User: The target is a bacterial STAS domain-containing protein: MIHVKERVLNGGTIAVMVDGVLDEAGVMVLKDVFGQHLPEKRKVLLDLEGVVHVTREGIGFLYEIREAVNITNLPEFVKLETRARKI

The starting minibinder is: SLERFYERIKEYVKNNPEVLNDPKEQIKVFIEIYKEEFPDEDVENEELRKKLEKEALQFMDYLKQ

This is the structural model for those sequences.
Amino acid sequence: MIHVKERVLNGGTIAVMVDGVLDEAGVMVLKDVFGQHLPEKRKVLLDLEGVVHVTREGIGFLYEIREAVNITNLPEFVKLETRARKI
Amino acid sequence: SLERFYERIKEYVKNNPEVLNDPKEQIKVFIEIYKEEFPDEDVENEELRKKLEKEALQFMDYLKQ
């Protein structure tokens, strides 16, 4: 189960704070949230401090969005998994 | 290096799969190997210790998949 909260930061950046499990269902929720903000050219900060479980699908999604969304509190092993991916 | 650190954790789990059922052992092993890889870091620092404990459980759970 994933819980998502949104907050507008100073300067207009949208903070998207996530708690729980970043799996296939969680990816679908985040895609919907980002779909509301990215077409509007809003800056998005994805905060993963509350994530306790991440799947391969979750890691793949984080890799896909890494250029479009600023990600904070990304677990260190996830950074290595995304860097090791081949084209 | 971080790459070697995580590879050592993966190898330990491969050889000792029962650790995946024991959160306390997961934390212990993670920190022990961390100390060996990064001897200049103070693993008793409260902030680092909390981070390592959280990441140990996250990574071990990821390996279950």

All structures here are computed rather than measured, as is every verdict on whether a substitution helps, harms or preserves binding.

Could M60F cost the binder some of its grip on the target?

Advisor: No, the predicted grip stays about as before. Neither methionine nor phenylalanine at position 60, in the binder's fourth helix, keeps a steady contact with the target. The starting design remains the reference, the best so far, on which each new design is built.

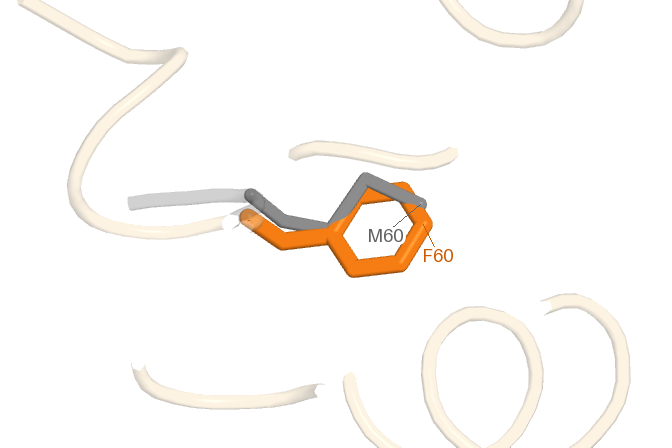
M60F is shown with the old side chain gray and the new one orange, with no target residue (blue in other close-ups) near enough to draw. Dashes in these pictures mark polar contacts in a single prediction; the text goes by what most predictions agree on, which may be fewer bonds.

User: What's the binding outcome of Q65L?

Advisor: A predicted reduction. Gln65, in the binder's terminal loop, rests against the target's His53 and Thr55 and hydrogen-bonds to its Val54 backbone. A leucine side chain cannot make that bond, which may matter, but the variant cannot be placed reliably. Gln65 stays.

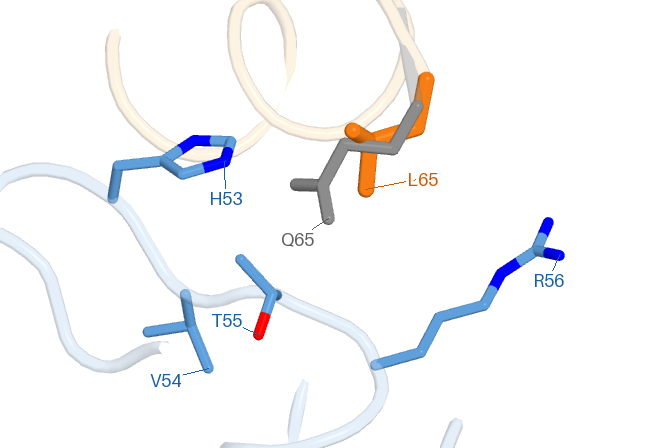
Q65L is shown beside target His53, Val54, Thr55 and Arg56.

User: Does the L2R/F59Y variant weaken or strengthen the association with the target?

Advisor: It is predicted to do neither. Leu2, in the binder's first helix, only grazes target Glu76 and Leu80, while Phe59, in its fourth, leans on target Phe77. The new side chains' contacts are uncertain, and neither substitution is carried forward.

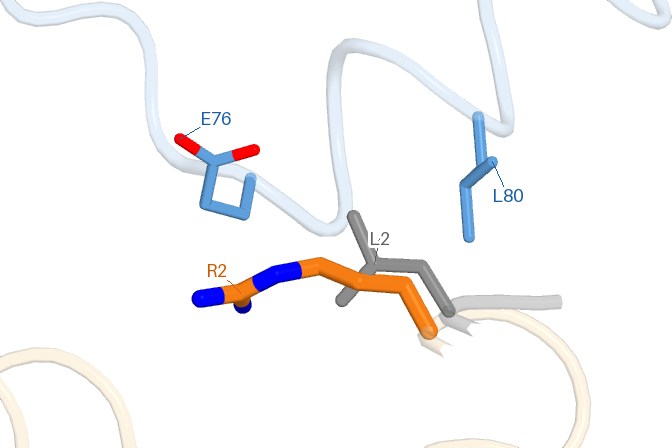
L2R is shown with target Glu76 and Leu80.

User: How is the thermodynamic favourability of binding affected by Y6D?

Advisor: It is predicted to go down. Tyr6, in the binder's first helix, lies against target Glu76, Phe77 and Leu80. The variant has no dependable pose, but a short, negative aspartate is plausibly a poor replacement for a ring beside two hydrophobic residues and a glutamate. The reference is unchanged.

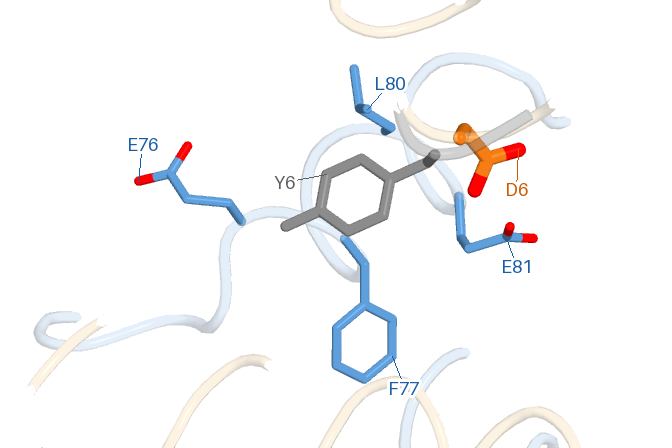
Y6D is laid onto the earlier design's pose, near target Glu76, Phe77, Leu80 and Glu81.

User: Where does the D61S variant stand relative to the reference in binding the target?

Advisor: Far ahead, by prediction. Asp61, in the binder's fourth helix, simply rests against target His53. Serine keeps that contact and adds hydrogen bonds to the histidine through both its side chain and its backbone. The small hydroxyl seems to fit this target loop well enough to outweigh the loss of binder Gln65's bond to the target's Val54 backbone. This design becomes the reference.

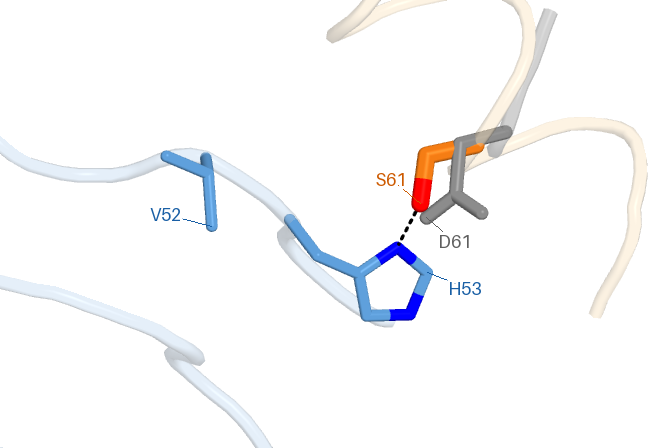
D61S is shown with target Val52 and His53.

User: Could S61T cost the binder some of its grip?

Advisor: Yes, the modelled grip loosens. Threonine still touches target His53, but serine's hydrogen bonds are gone. Both residues carry a hydroxyl, so threonine's extra methyl group probably disturbs the geometry those bonds need. The binder keeps Ser61.

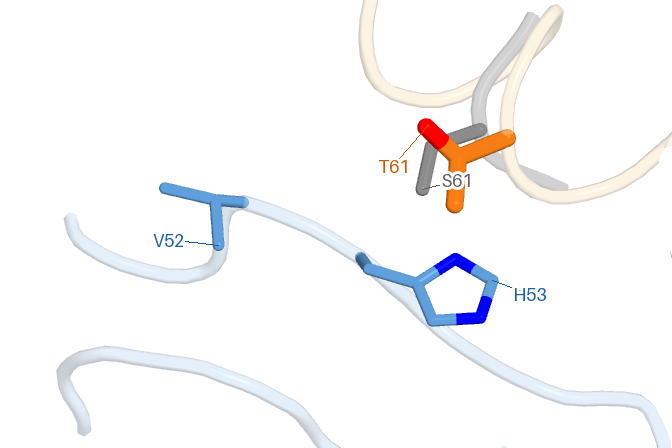
S61T is shown with target Val52 and His53.

User: What's the binding outcome of Q58V/F59Y?

Advisor: A predicted improvement. In the binder's fourth helix, Gln58 hydrogen-bonds to the target's Val51 backbone and touches its Pro75, whereas valine makes hydrophobic contact with target Val52 and Phe77. Binder Tyr59 meets that same Phe77, as the phenylalanine it replaces does.

Nearby, binder Glu55 sheds a close like-charge approach to target Glu76, settles against Pro75 and hydrogen-bonds to the target backbone at Glu76 and Phe77. Binder Gln65 loses touch with target Thr55. Better packing and a better-seated glutamate may explain the gain, though neither substitution can be credited alone. Both enter the reference.

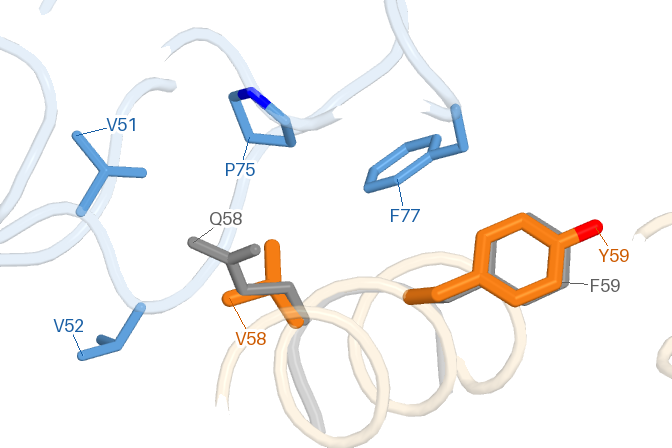
Q58V/F59Y is shown with target Val51, Val52, Pro75 and Phe77.

User: Does Y62H weaken or strengthen the association?

Advisor: It weakens the predicted association greatly. Tyr62, in the binder's fourth helix, spans target Val54, Arg56, Ile59, Phe77 and Glu81 and hydrogen-bonds to that arginine. Histidine keeps only the Phe77 packing and bonds to the Val54 backbone, while binder Gln65 regains target Thr55. The smaller, more polar ring apparently covers too little of this surface, so Tyr62 stays.

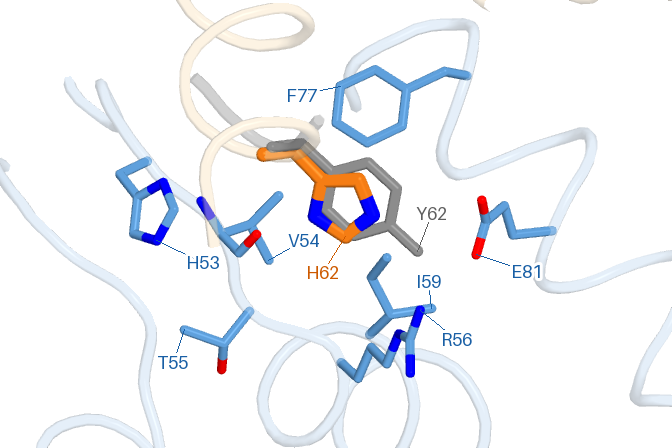
Y62H is shown among target residues including Val54, Arg56, Ile59, Phe77 and Glu81.

User: How does Y6I/Q65M affect the favourability of binding?

Advisor: It falls sharply in the prediction. In the reference, binder Tyr6 sits against target Phe77 and Leu80, while binder Gln65 only brushes the target from His53 to Arg56. Losing the ring is a plausible cause, but the substitutions come together and the variant's placement is unresolved. Neither is kept.

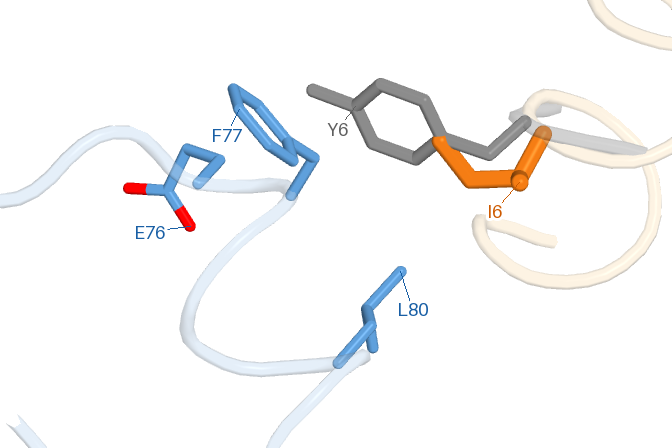
Y6I is laid onto the earlier design's pose, beside target Glu76, Phe77 and Leu80.

User: Where does Y6F stand relative to the reference?

Advisor: Ahead of it in predicted binding. Phenylalanine preserves tyrosine's contacts with target Phe77 and Leu80 and also reaches Glu76. The hydroxyl appears unnecessary, and without it the ring may settle more comfortably on this largely hydrophobic patch. Phe6 joins the reference.

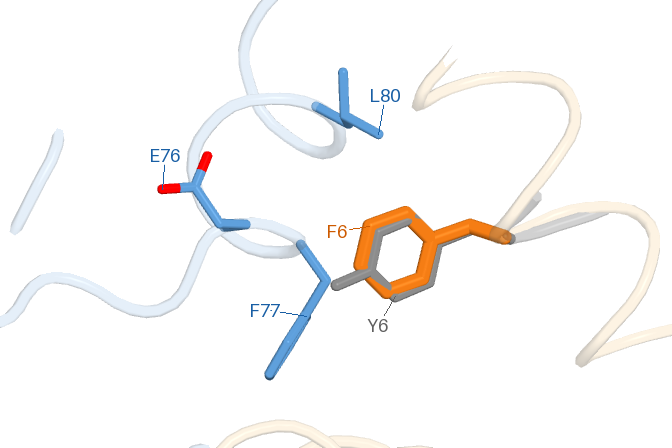
Y6F is shown with target Glu76, Phe77 and Leu80.

User: Could F6G/V58A cost the binder some of its grip?

Advisor: Yes, the expected grip loosens a great deal. Glycine removes the ring that meets target Glu76, Phe77 and Leu80, and alanine trims the side chain that meets target Val52 and Phe77. No trustworthy pose emerges, so lost packing is an inference, and glycine might also destabilize the first helix. Both substitutions are dropped.

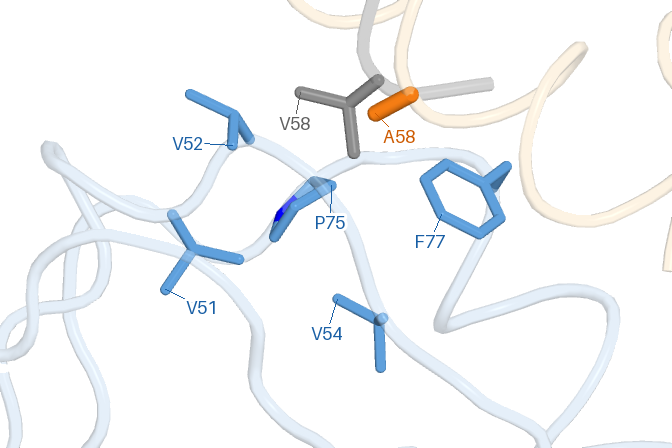
V58A is shown with target Val51, Val52, Val54, Pro75 and Phe77.

User: What's the binding outcome of Y59V?

Advisor: A large predicted reduction. Valine touches target Phe77, as tyrosine does. Binder Glu55 stops packing against target Glu76, yet other contacts appear, including a salt bridge from binder Lys10 to target Glu81. The contacts don't explain so large a loss. Valine may offer too little surface or suit the helix poorly, and the binder keeps Tyr59.

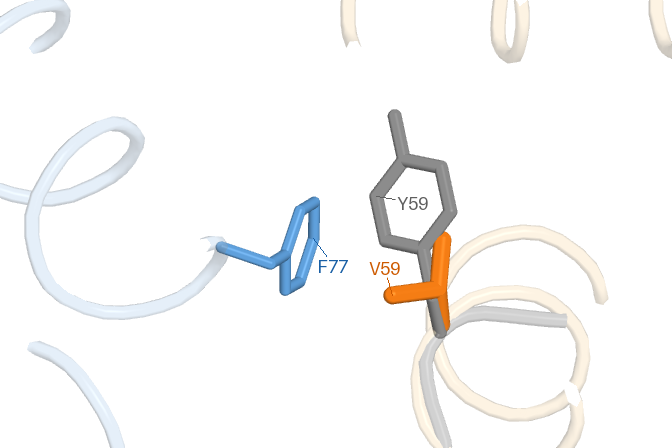
Y59V is shown beside target Phe77.

User: Does F6V weaken or strengthen the association?

Advisor: It is predicted to weaken it greatly. Valine reaches only target Leu80, giving up the ring's contacts with Glu76 and Phe77. Binder Glu55 also loses its bond to the target's Phe77 backbone, and binder Ser61 its backbone bond to target His53. New contacts from the binder's Leu2 and Lys10 evidently don't compensate, suggesting that the ring helps seat the wider interface. Phe6 stays.

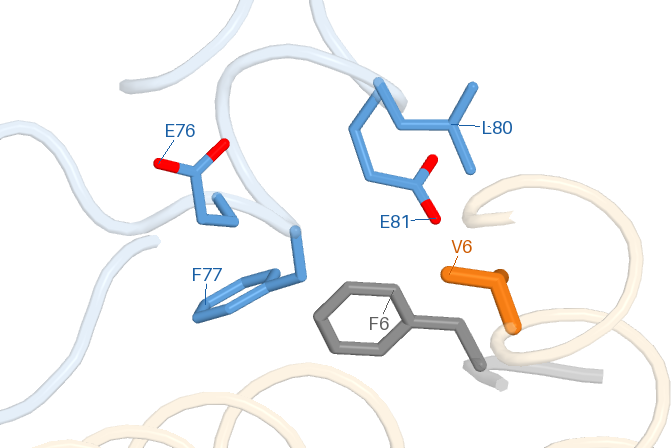
F6V is shown with target Glu76, Phe77, Leu80 and Glu81.

User: How is the favourability of binding affected by K54Y/Q65L?

Advisor: The computed favourability drops steeply. Lys54, in the binder's fourth helix, hydrogen-bonds to the target's Glu49 backbone, and binder Gln65 now touches and hydrogen-bonds to target His53. Both polar links may be lost, though the variant's pose is uncertain. Q65L alone hurts the starting design, but K54Y's share is unknown. The reference stands.

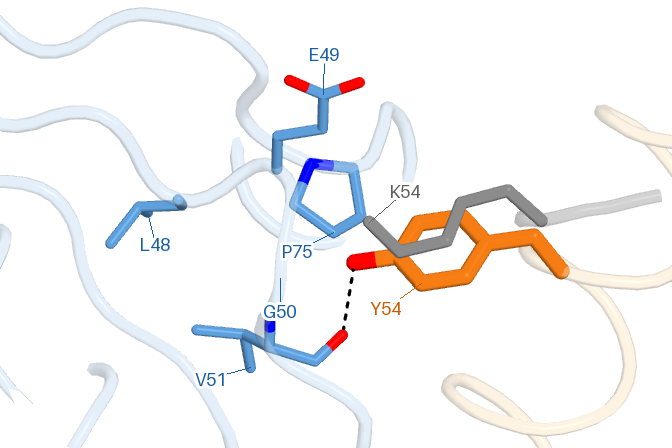
K54Y is shown with target Leu48, Glu49, Gly50, Val51 and Pro75.

User: Where does Y62F stand relative to the reference?

Advisor: About level in predicted binding. Phenylalanine covers the same target residues, Val54, Arg56, Ile59, Phe77 and Glu81, without tyrosine's hydrogen bonds to Arg56 and Glu81. Together with Y62H, this suggests that broad ring packing matters more here than the hydroxyl. The reference keeps Tyr62.

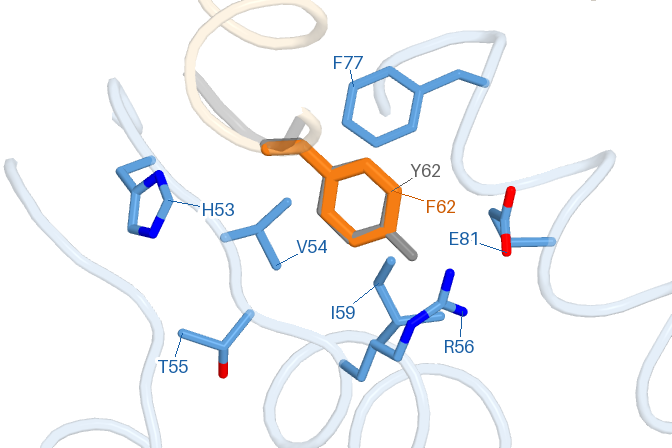
Y62F is shown among target residues including Val54, Arg56, Ile59, Phe77 and Glu81.

User: Could E3W/Y62D cost the binder some of its grip?

Advisor: Yes, the predicted grip becomes far looser. Glu3, in the binder's first helix, touches target Leu80 and forms a salt bridge with target Arg83, which tryptophan cannot do. Aspartate at binder position 62 replaces a broadly packed ring with a small charged group. That seems the likelier culprit, but the pair isn't separated and has no reliable pose. Neither is adopted.

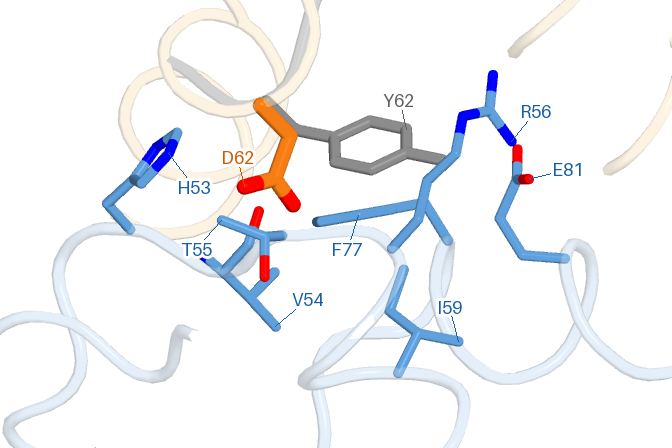
Y62D is laid onto the earlier design's pose, near target residues including Val54, Arg56, Ile59 and Phe77.

User: What's the binding outcome of E3L?

Advisor: No meaningful shift is predicted. Leucine gives up the salt bridge to target Arg83 and only skims target Leu80, so the glutamate's contacts appear to contribute little overall. The reference keeps Glu3.

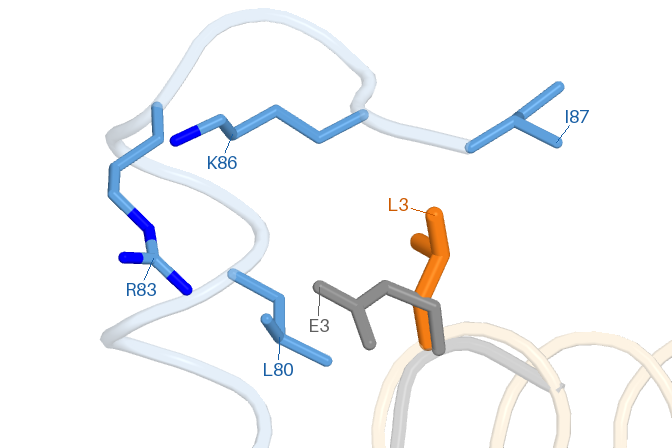
E3L is shown with target Leu80, Arg83, Lys86 and Ile87.

User: Which design is best overall?

Advisor: Y6F/Q58V/F59Y/D61S, which has a confidently modelled interface and is predicted to bind far better than the start. Its sequence is: SLERFFERIKEYVKNNPEVLNDPKEQIKVFIEIYKEEFPDEDVENEELRKKLEKEALVYMSYLKQ

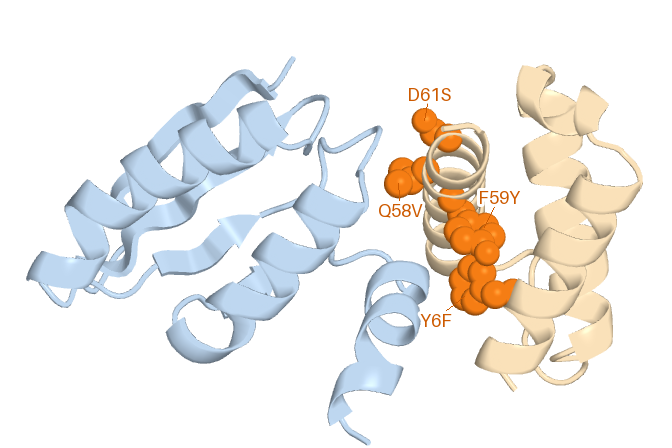
The whole final complex is shown with the target pale blue, the binder pale orange and the side chains that differ from the start as orange spheres.

User: What does this target want from a binder?

Advisor: The predictions favor hydrophobic packing around the target's Phe77. On the binder, that means phenylalanine at position 6, tyrosine or phenylalanine at 62, and valine at 58 paired with tyrosine at 59.

Around that cluster, they favor well-fitted polar groups, above all serine at binder position 61 to bond with target His53. The best design also retains binder Gln65 against that histidine, binder Lys54 and Glu55 bonding to the target backbone, and binder Lys51 paired with target Glu76, though the last three are never varied alone.

Binder positions 3 and 60 tolerate the single substitutions tried. The predictions argue against non-aromatic replacements at 6 and 59, histidine or probably aspartate at 62, leucine at 65, and even the modest extra bulk of threonine at 61.